The starting design is a 64-residue helical minibinder that lies against a pyridoxamine 5'-phosphate oxidase family protein from Micrococcales. Every structure and outcome here comes from a predictive model, with no binding ever measured.

Target: MSGVPGTELADAMDGYAFAYLMTVTDAGEAHAVAVQPRLSAGVLQIDAVGSRSRGNIGAHPQVSLVWPPADFDGYSLIVNGTAQPDDQPGIIVTPTRAVLHRPHEHEGESATGCGSDCVPLSLE

Starting binder: NAYAQLRALIEALEELSPEGRDIVREHAEHLLELFVSLASLSPEEARKRMEEILEKNFGIRFND

The binder's first helix runs across the target's strands and nearby loops. Binder Q5, A8, L9, A12 and L16 cover a largely nonpolar surface that includes target Y20, M22, V24, V66 and P68, while binder R7 and E11 hydrogen bond to target S76 and H101. The binder's tail, I60 to D64, follows the target strand from E29 to V33 and ends beside target G50 and S53. Each mutant is made from the running best, initially this design, and compared with it.

The mutant A4Y with E14Y is expected to be a much weaker binder. In the first helix, A4 touches only target P69, whereas tyrosine spreads along the loop to F72 and hydrogen bonds to its backbone. Binder Y14 meets target G113, but binder R7 loses its bond to the target H101 backbone. Added contact need not mean a better design.

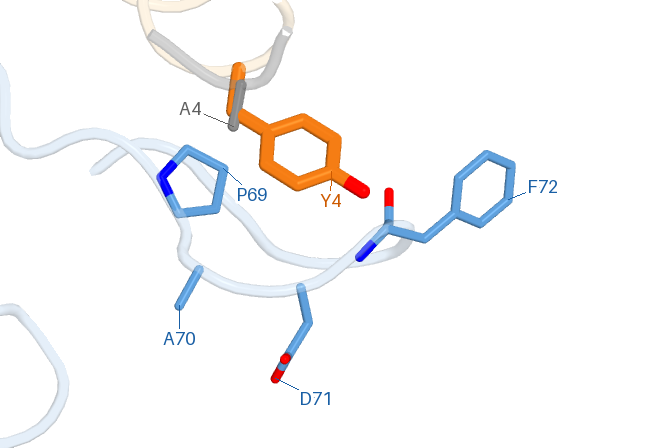
A4Y, with the old side chain in gray, the new in orange, and target P69, A70, D71 and F72 in blue. Dashes in these pictures mark polar contacts in a single prediction; the text counts only contacts that most of the models share.

Combining R7N, L13M and R61T is computed to be strongly unfavorable. The model cannot place this binder reliably, so only the old contacts offer clues. R7 reaches the backbone of target F72, G74 and H101, R61 forms a salt bridge with target E29, and L13 only grazes the surface. Asparagine may be too short to do the work of R7, though its effect is not isolated.

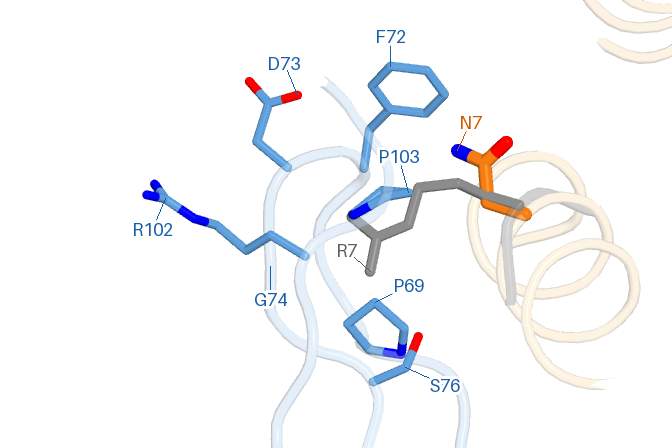
R7N among target F72, G74, S76, R102 and P103.

With L16Y and D64A, the design is far less likely to bind, by the model, and has no dependable pose. L16 normally nestles among target M22, V24, A30 and V63, where tyrosine may be too bulky. Alanine also removes the carboxylate that D64 holds near target G50 and S53.

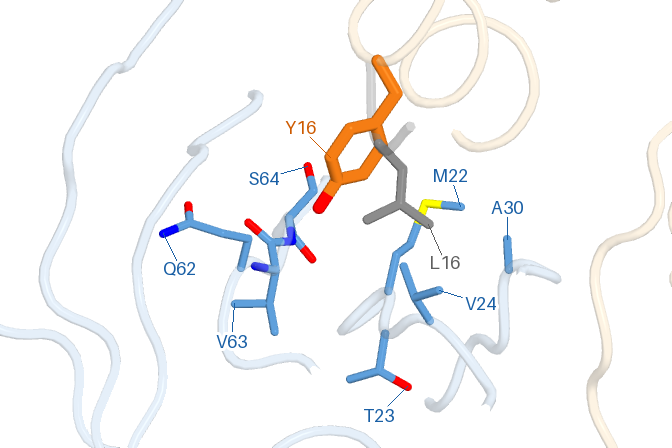
L16Y beside target M22, V24, A30 and V63.

Together, L31I, F35M and N63S are predicted to weaken binding. In the second helix, position 31 has no consistent target contact in either form, and methionine touches target F72 as F35 did. In the tail, serine keeps the backbone hydrogen bond to target H31. These contacts do not explain the decline.

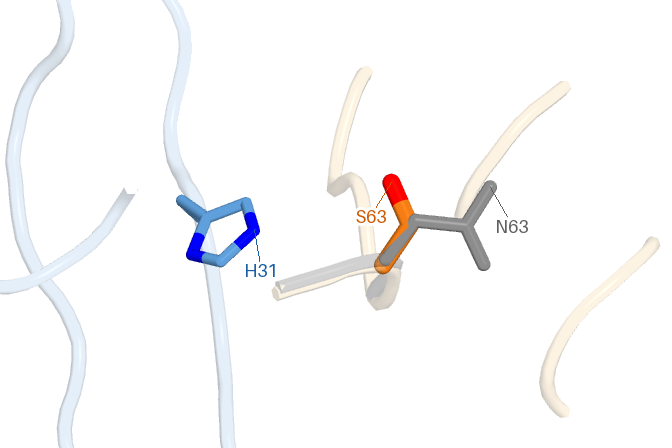
N63S next to target H31.

The pair A8F and F35Y is far inferior by the score, and its placement is uncertain. A8 sits against target P68 on the contact face of the first helix, so a phenyl ring there could wedge the helix away. The hydroxyl added at position 35, formerly against target F72, may also contribute.

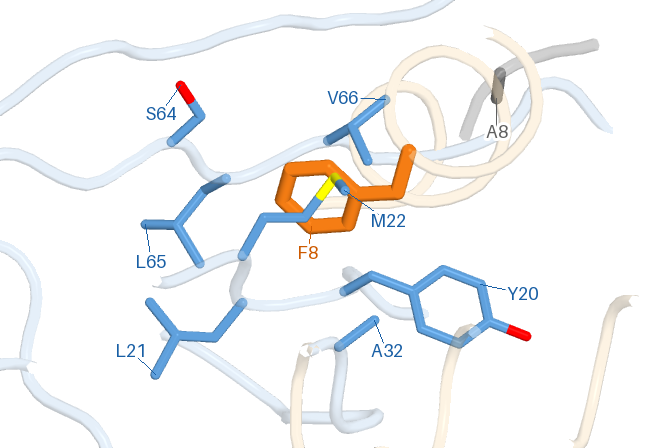
A8F laid onto the earlier design's pose, near target Y20, M22, A32 and V66.

Q5I with R7Y is predicted to weaken binding greatly. Isoleucine still touches target Y20 and P68 but gives up F18 and the hydrogen bond to Y20. Tyrosine rests on target P103 with none of arginine's hydrogen bonds, and binder E11 loses its bond to target S76. A new bond from binder R47 to target Y20 apparently cannot repay these polar losses.

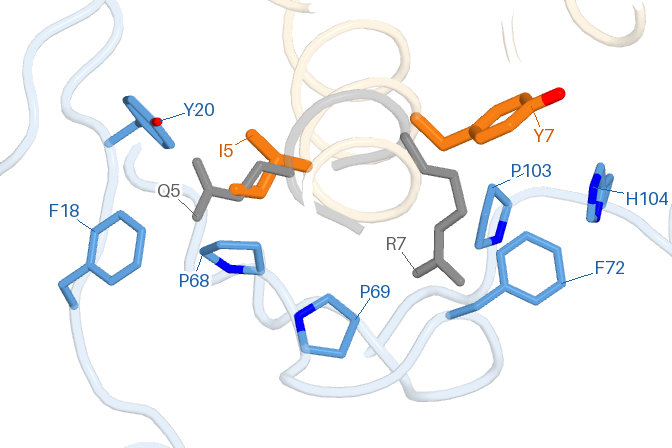
R7Y and Q5I with target F18, Y20, P68, F72 and P103.

A much weaker binder is expected from E11W with F62M. Tryptophan trades glutamate's hydrogen bonds to target S76 and H101 for packing against I78, H101 and C114, while tail position 62 moves from target A32 to Y20. Binder R7 also loses its bonds to target S76 and H101, suggesting that the large ring disturbs the neighboring polar network.

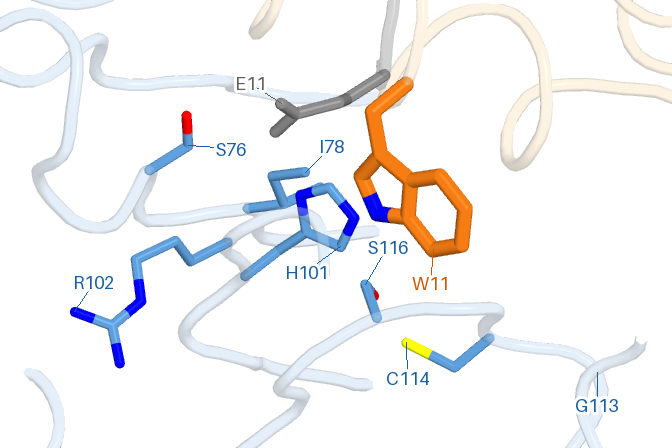
E11W near target S76, I78, H101 and C114.

The substitutions R7K and D64E are computed to be highly unfavorable, although both preserve charge. Glutamate reproduces the contacts of D64. Lysine keeps the bonds to the backbone of target F72 and G74 but misses S76 and H101. The likelier cause is thus the loss of arginine's branched guanidinium group, which can bridge more widely spaced partners.

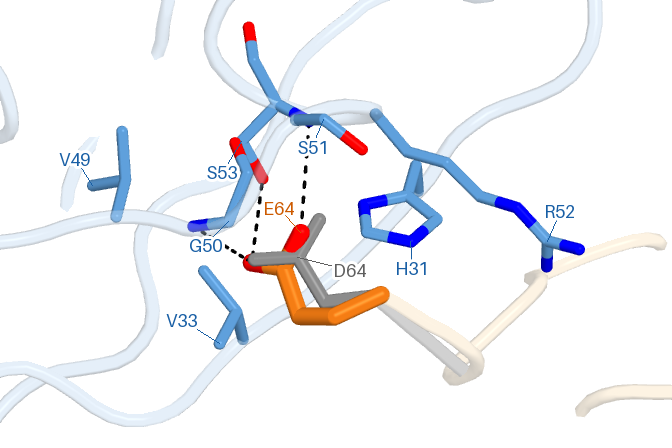
D64E with target H31, V33, G50 and S53.

A28R with R47Q is predicted to strengthen binding, and this mutant becomes the running best. Neither position had a consistent target contact. Now R28, in the second helix, brushes target T112, and Q47, in the third, brushes target Y20. Such faint contacts do not account for the gain, but both substitutions are carried forward.

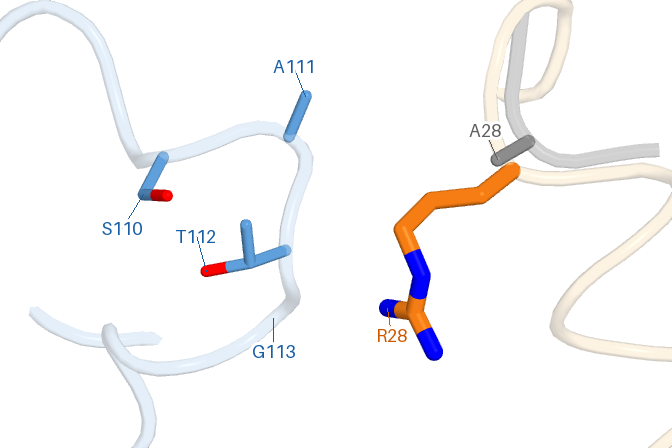
A28R near target S110, A111, T112 and G113.

Introducing Q5M and R7M makes the design much less likely to bind, by the model, and leaves its pose unresolved. Methionine is long and flexible but cannot replace the hydrogen bonds from Q5 to target Y20 or from R7 to the loop around target G74. This echoes the earlier loss of polar contacts at the same pair.

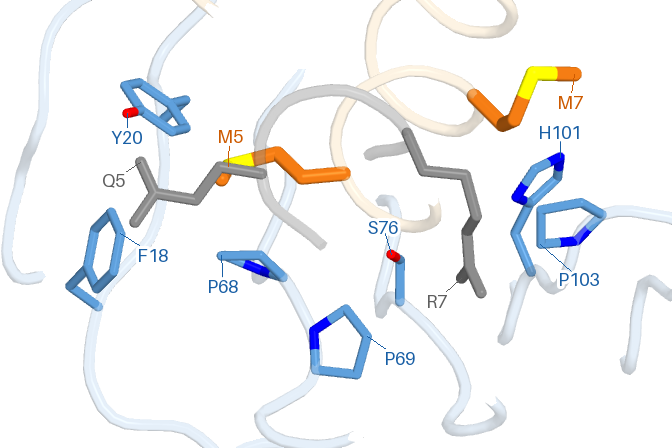
R7M and Q5M among target Y20, P68, S76, H101 and P103.

L9F with L16E is far inferior by the score, with no trustworthy arrangement of the complex. Both leucines lie on nonpolar target side chains, L9 on target Y20 and M22 and L16 around target V24 and V63. Burying a charge at position 16 is plausibly costly, and the larger ring at 9 may add strain.

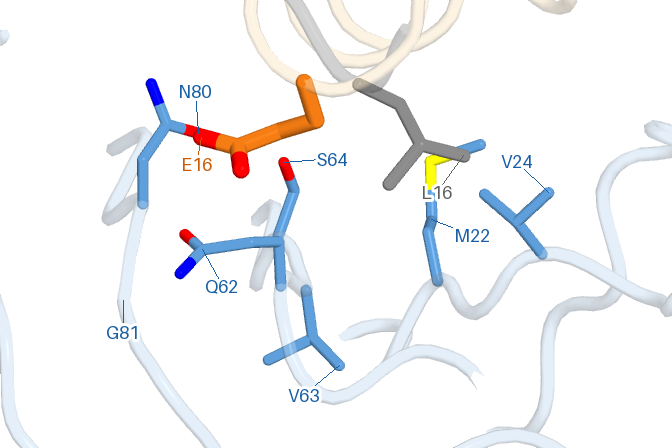
L16E beside target M22, V24 and V63.

The mutant L13Y with R61S is expected to be a weaker binder. Tyrosine presses on target M22 and A30, which leucine only skimmed, while binder L16 loses target A30. Serine gives up the salt bridge to target E29, keeps the backbone pairing with A30 and A32, and adds bonds to H31. Either crowding by tyrosine or the missing charge could be responsible.

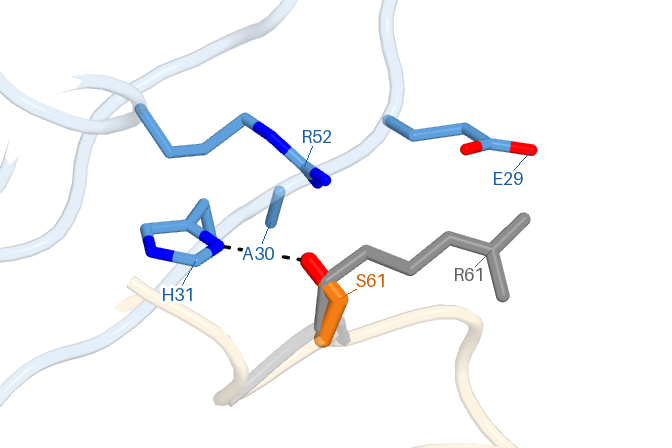
R61S with target E29, A30, H31 and R52.

Pairing F35M with N63E is computed to be unfavorable. Methionine again preserves contact with target F72. Glutamate reaches the backbone of target S51, R52 and S53, at the start of a helix, where exposed amide groups generally welcome a carboxylate. But binder D64 loses its packing against target H31 and V33, so the two acids may be competing for one site.

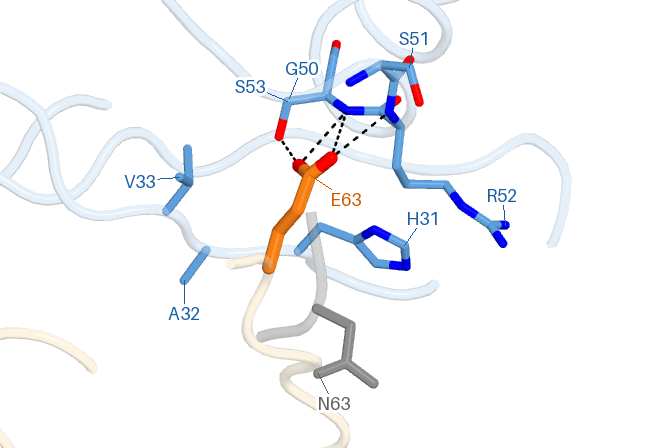
N63E near target V33, G50, S51, R52 and S53.

Binding is predicted to weaken sharply with L9F and N63A. Phenylalanine retains target Y20 and M22 and adds A32, while alanine keeps the backbone bond to target H31 and gains one to A32. However, binder Q5 loses its packing on target F18 and Y20, and binder N1 its bond to target A70. The ring may unseat the start of the helix.

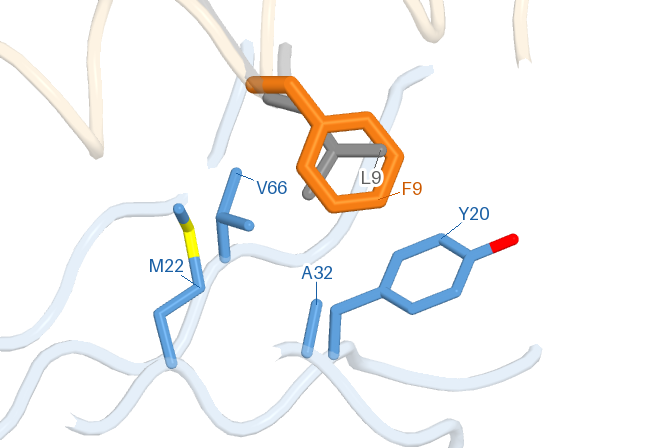
L9F among target Y20, M22, A32 and V66.

The combination of L9N, N63Q and D64E is much less likely to bind, by the model, which finds no convincing pose. Asparagine puts a polar group where leucine covered target Y20 and M22, a probable penalty. Both tail side chains also lengthen, so the cause cannot be assigned to one site.

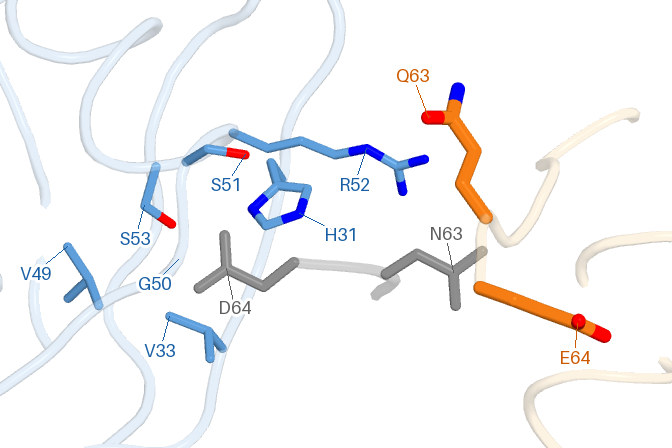
D64E and N63Q laid onto the earlier design's pose, with target H31, V33, G50 and S53.

A4L, E15L and R61S together are superior by the score, and all three enter the running best. L4 extends alanine's contact with target P69 along the loop to F72. L15 exchanges a salt bridge with target R97 for nonpolar contact with I78. S61 drops the salt bridge to target E29 but keeps its backbone pairing, which binder G59 now extends at target A30, and binder F62 gains target Y20.

The added packing plausibly outweighs the lost salt bridges and a few other lost contacts, though no substitution can take sole credit. Tyrosine at position 4 covered the same loop in a much poorer mutant, and R61S has now appeared in both a loss and a gain, so the exact side chain and its companions may both matter.

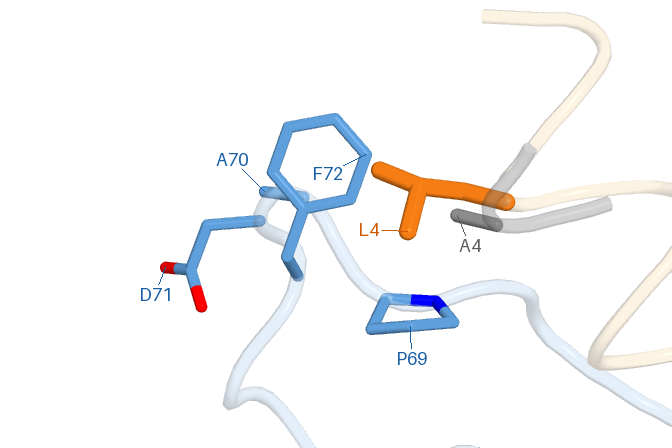
A4L against target P69, A70, D71 and F72.

The set A8Y, G59I and D64Y is computed to be severely unfavorable, and the binder's position becomes uncertain. Once more a ring replaces the small alanine facing target P68, and once more the acid beside target G50 and S53 is removed. Isoleucine could also constrain the tail where G59 pairs with target A30.

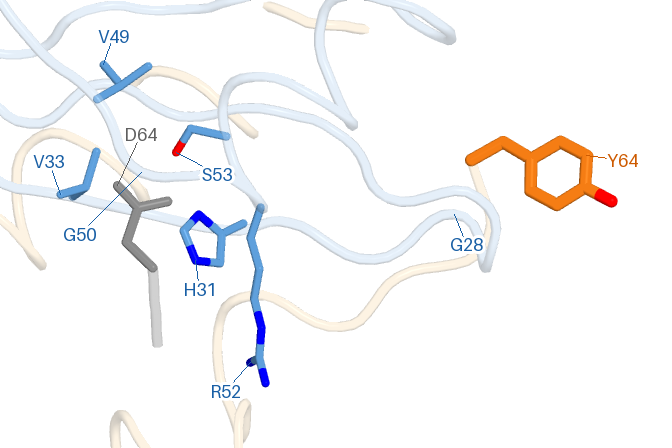
D64Y laid onto the earlier design's pose, near target H31, V33, G50 and S53.

F35K with G59L leaves predicted binding essentially unchanged, and neither is kept. Lysine touches target F72, which F35 no longer contacts consistently in the running best. Leucine preserves the backbone bond to target A30 and adds packing on E29. Both positions seem tolerant, unless opposing effects cancel.

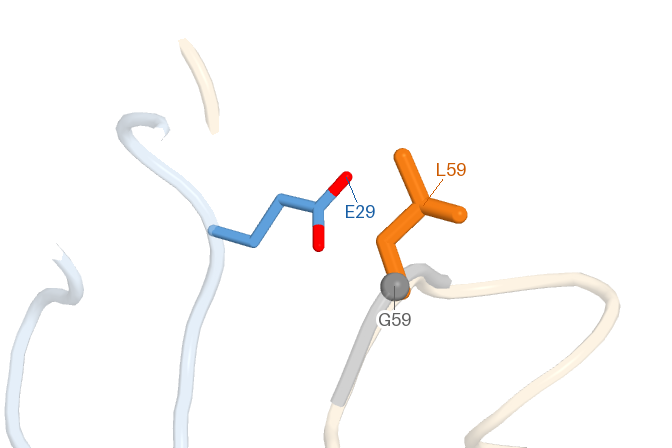
G59L next to target E29.

A weaker binder is expected from L15Y, M50R and F62A. Tyrosine reaches beyond target I78 to R97, V99 and H101, but alanine abandons the contacts of F62 with target Y20 and A32, and position 50, in the third helix, loses its light touch on target Y20. The pose shifts, drawing binder Q5 off target F18 and P68 and binder L16 off target V63. The new contacts seem to come at the expense of the overall fit.

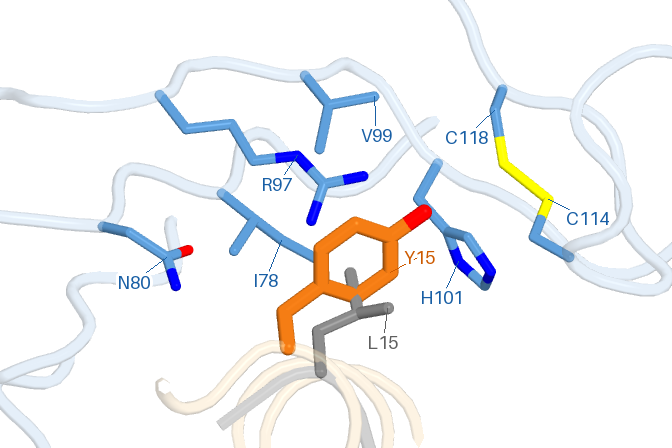
L15Y among target I78, N80, R97, V99 and H101.

The best design overall carries A4L, E15L, A28R, R47Q and R61S. It is expected to be a stronger binder than the start, and its interface is modelled with confidence.

Final binder: NAYLQLRALIEALELLSPEGRDIVREHREHLLELFVSLASLSPEEAQKRMEEILEKNFGISFND

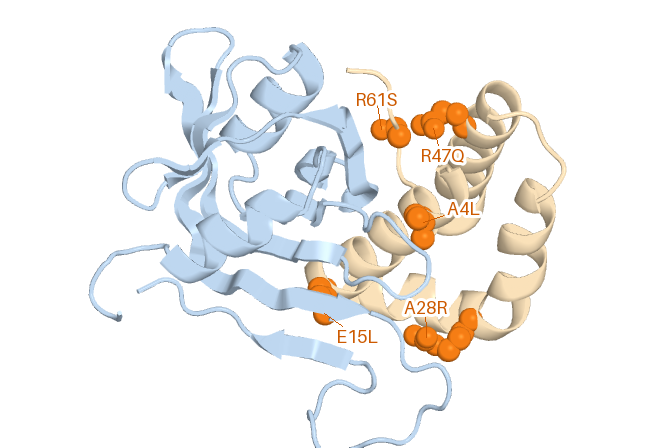
The final complex, with the target in pale blue, the binder in pale orange and the side chains that differ from the start as orange spheres.

For this target, the predictions favor a closely fitted first helix and a tail that pairs with a target strand. Because substitutions came in groups, the preferences at single positions are inferences. The helix's polar anchors appear to be R7, bonding to target F72, G74 and S76, E11, bonding to target S76 and H101, and Q5, bonding to target Y20. Every mutant lacking R7 fares far worse, even with lysine in its place. Around these anchors, the predictions favor a small residue at binder position 8 and leucines at 4, 9, 15 and 16.

In the tail, they favor backbone pairing with target A30 and A32, which needs no arginine at binder position 61, along with phenylalanine at 62 and aspartate at 64 near the start of the target's helix. They disfavor aromatic replacements along the first helix, polar or charged groups at binder positions 9 and 16, and extra contact gained by displacing the existing anchors.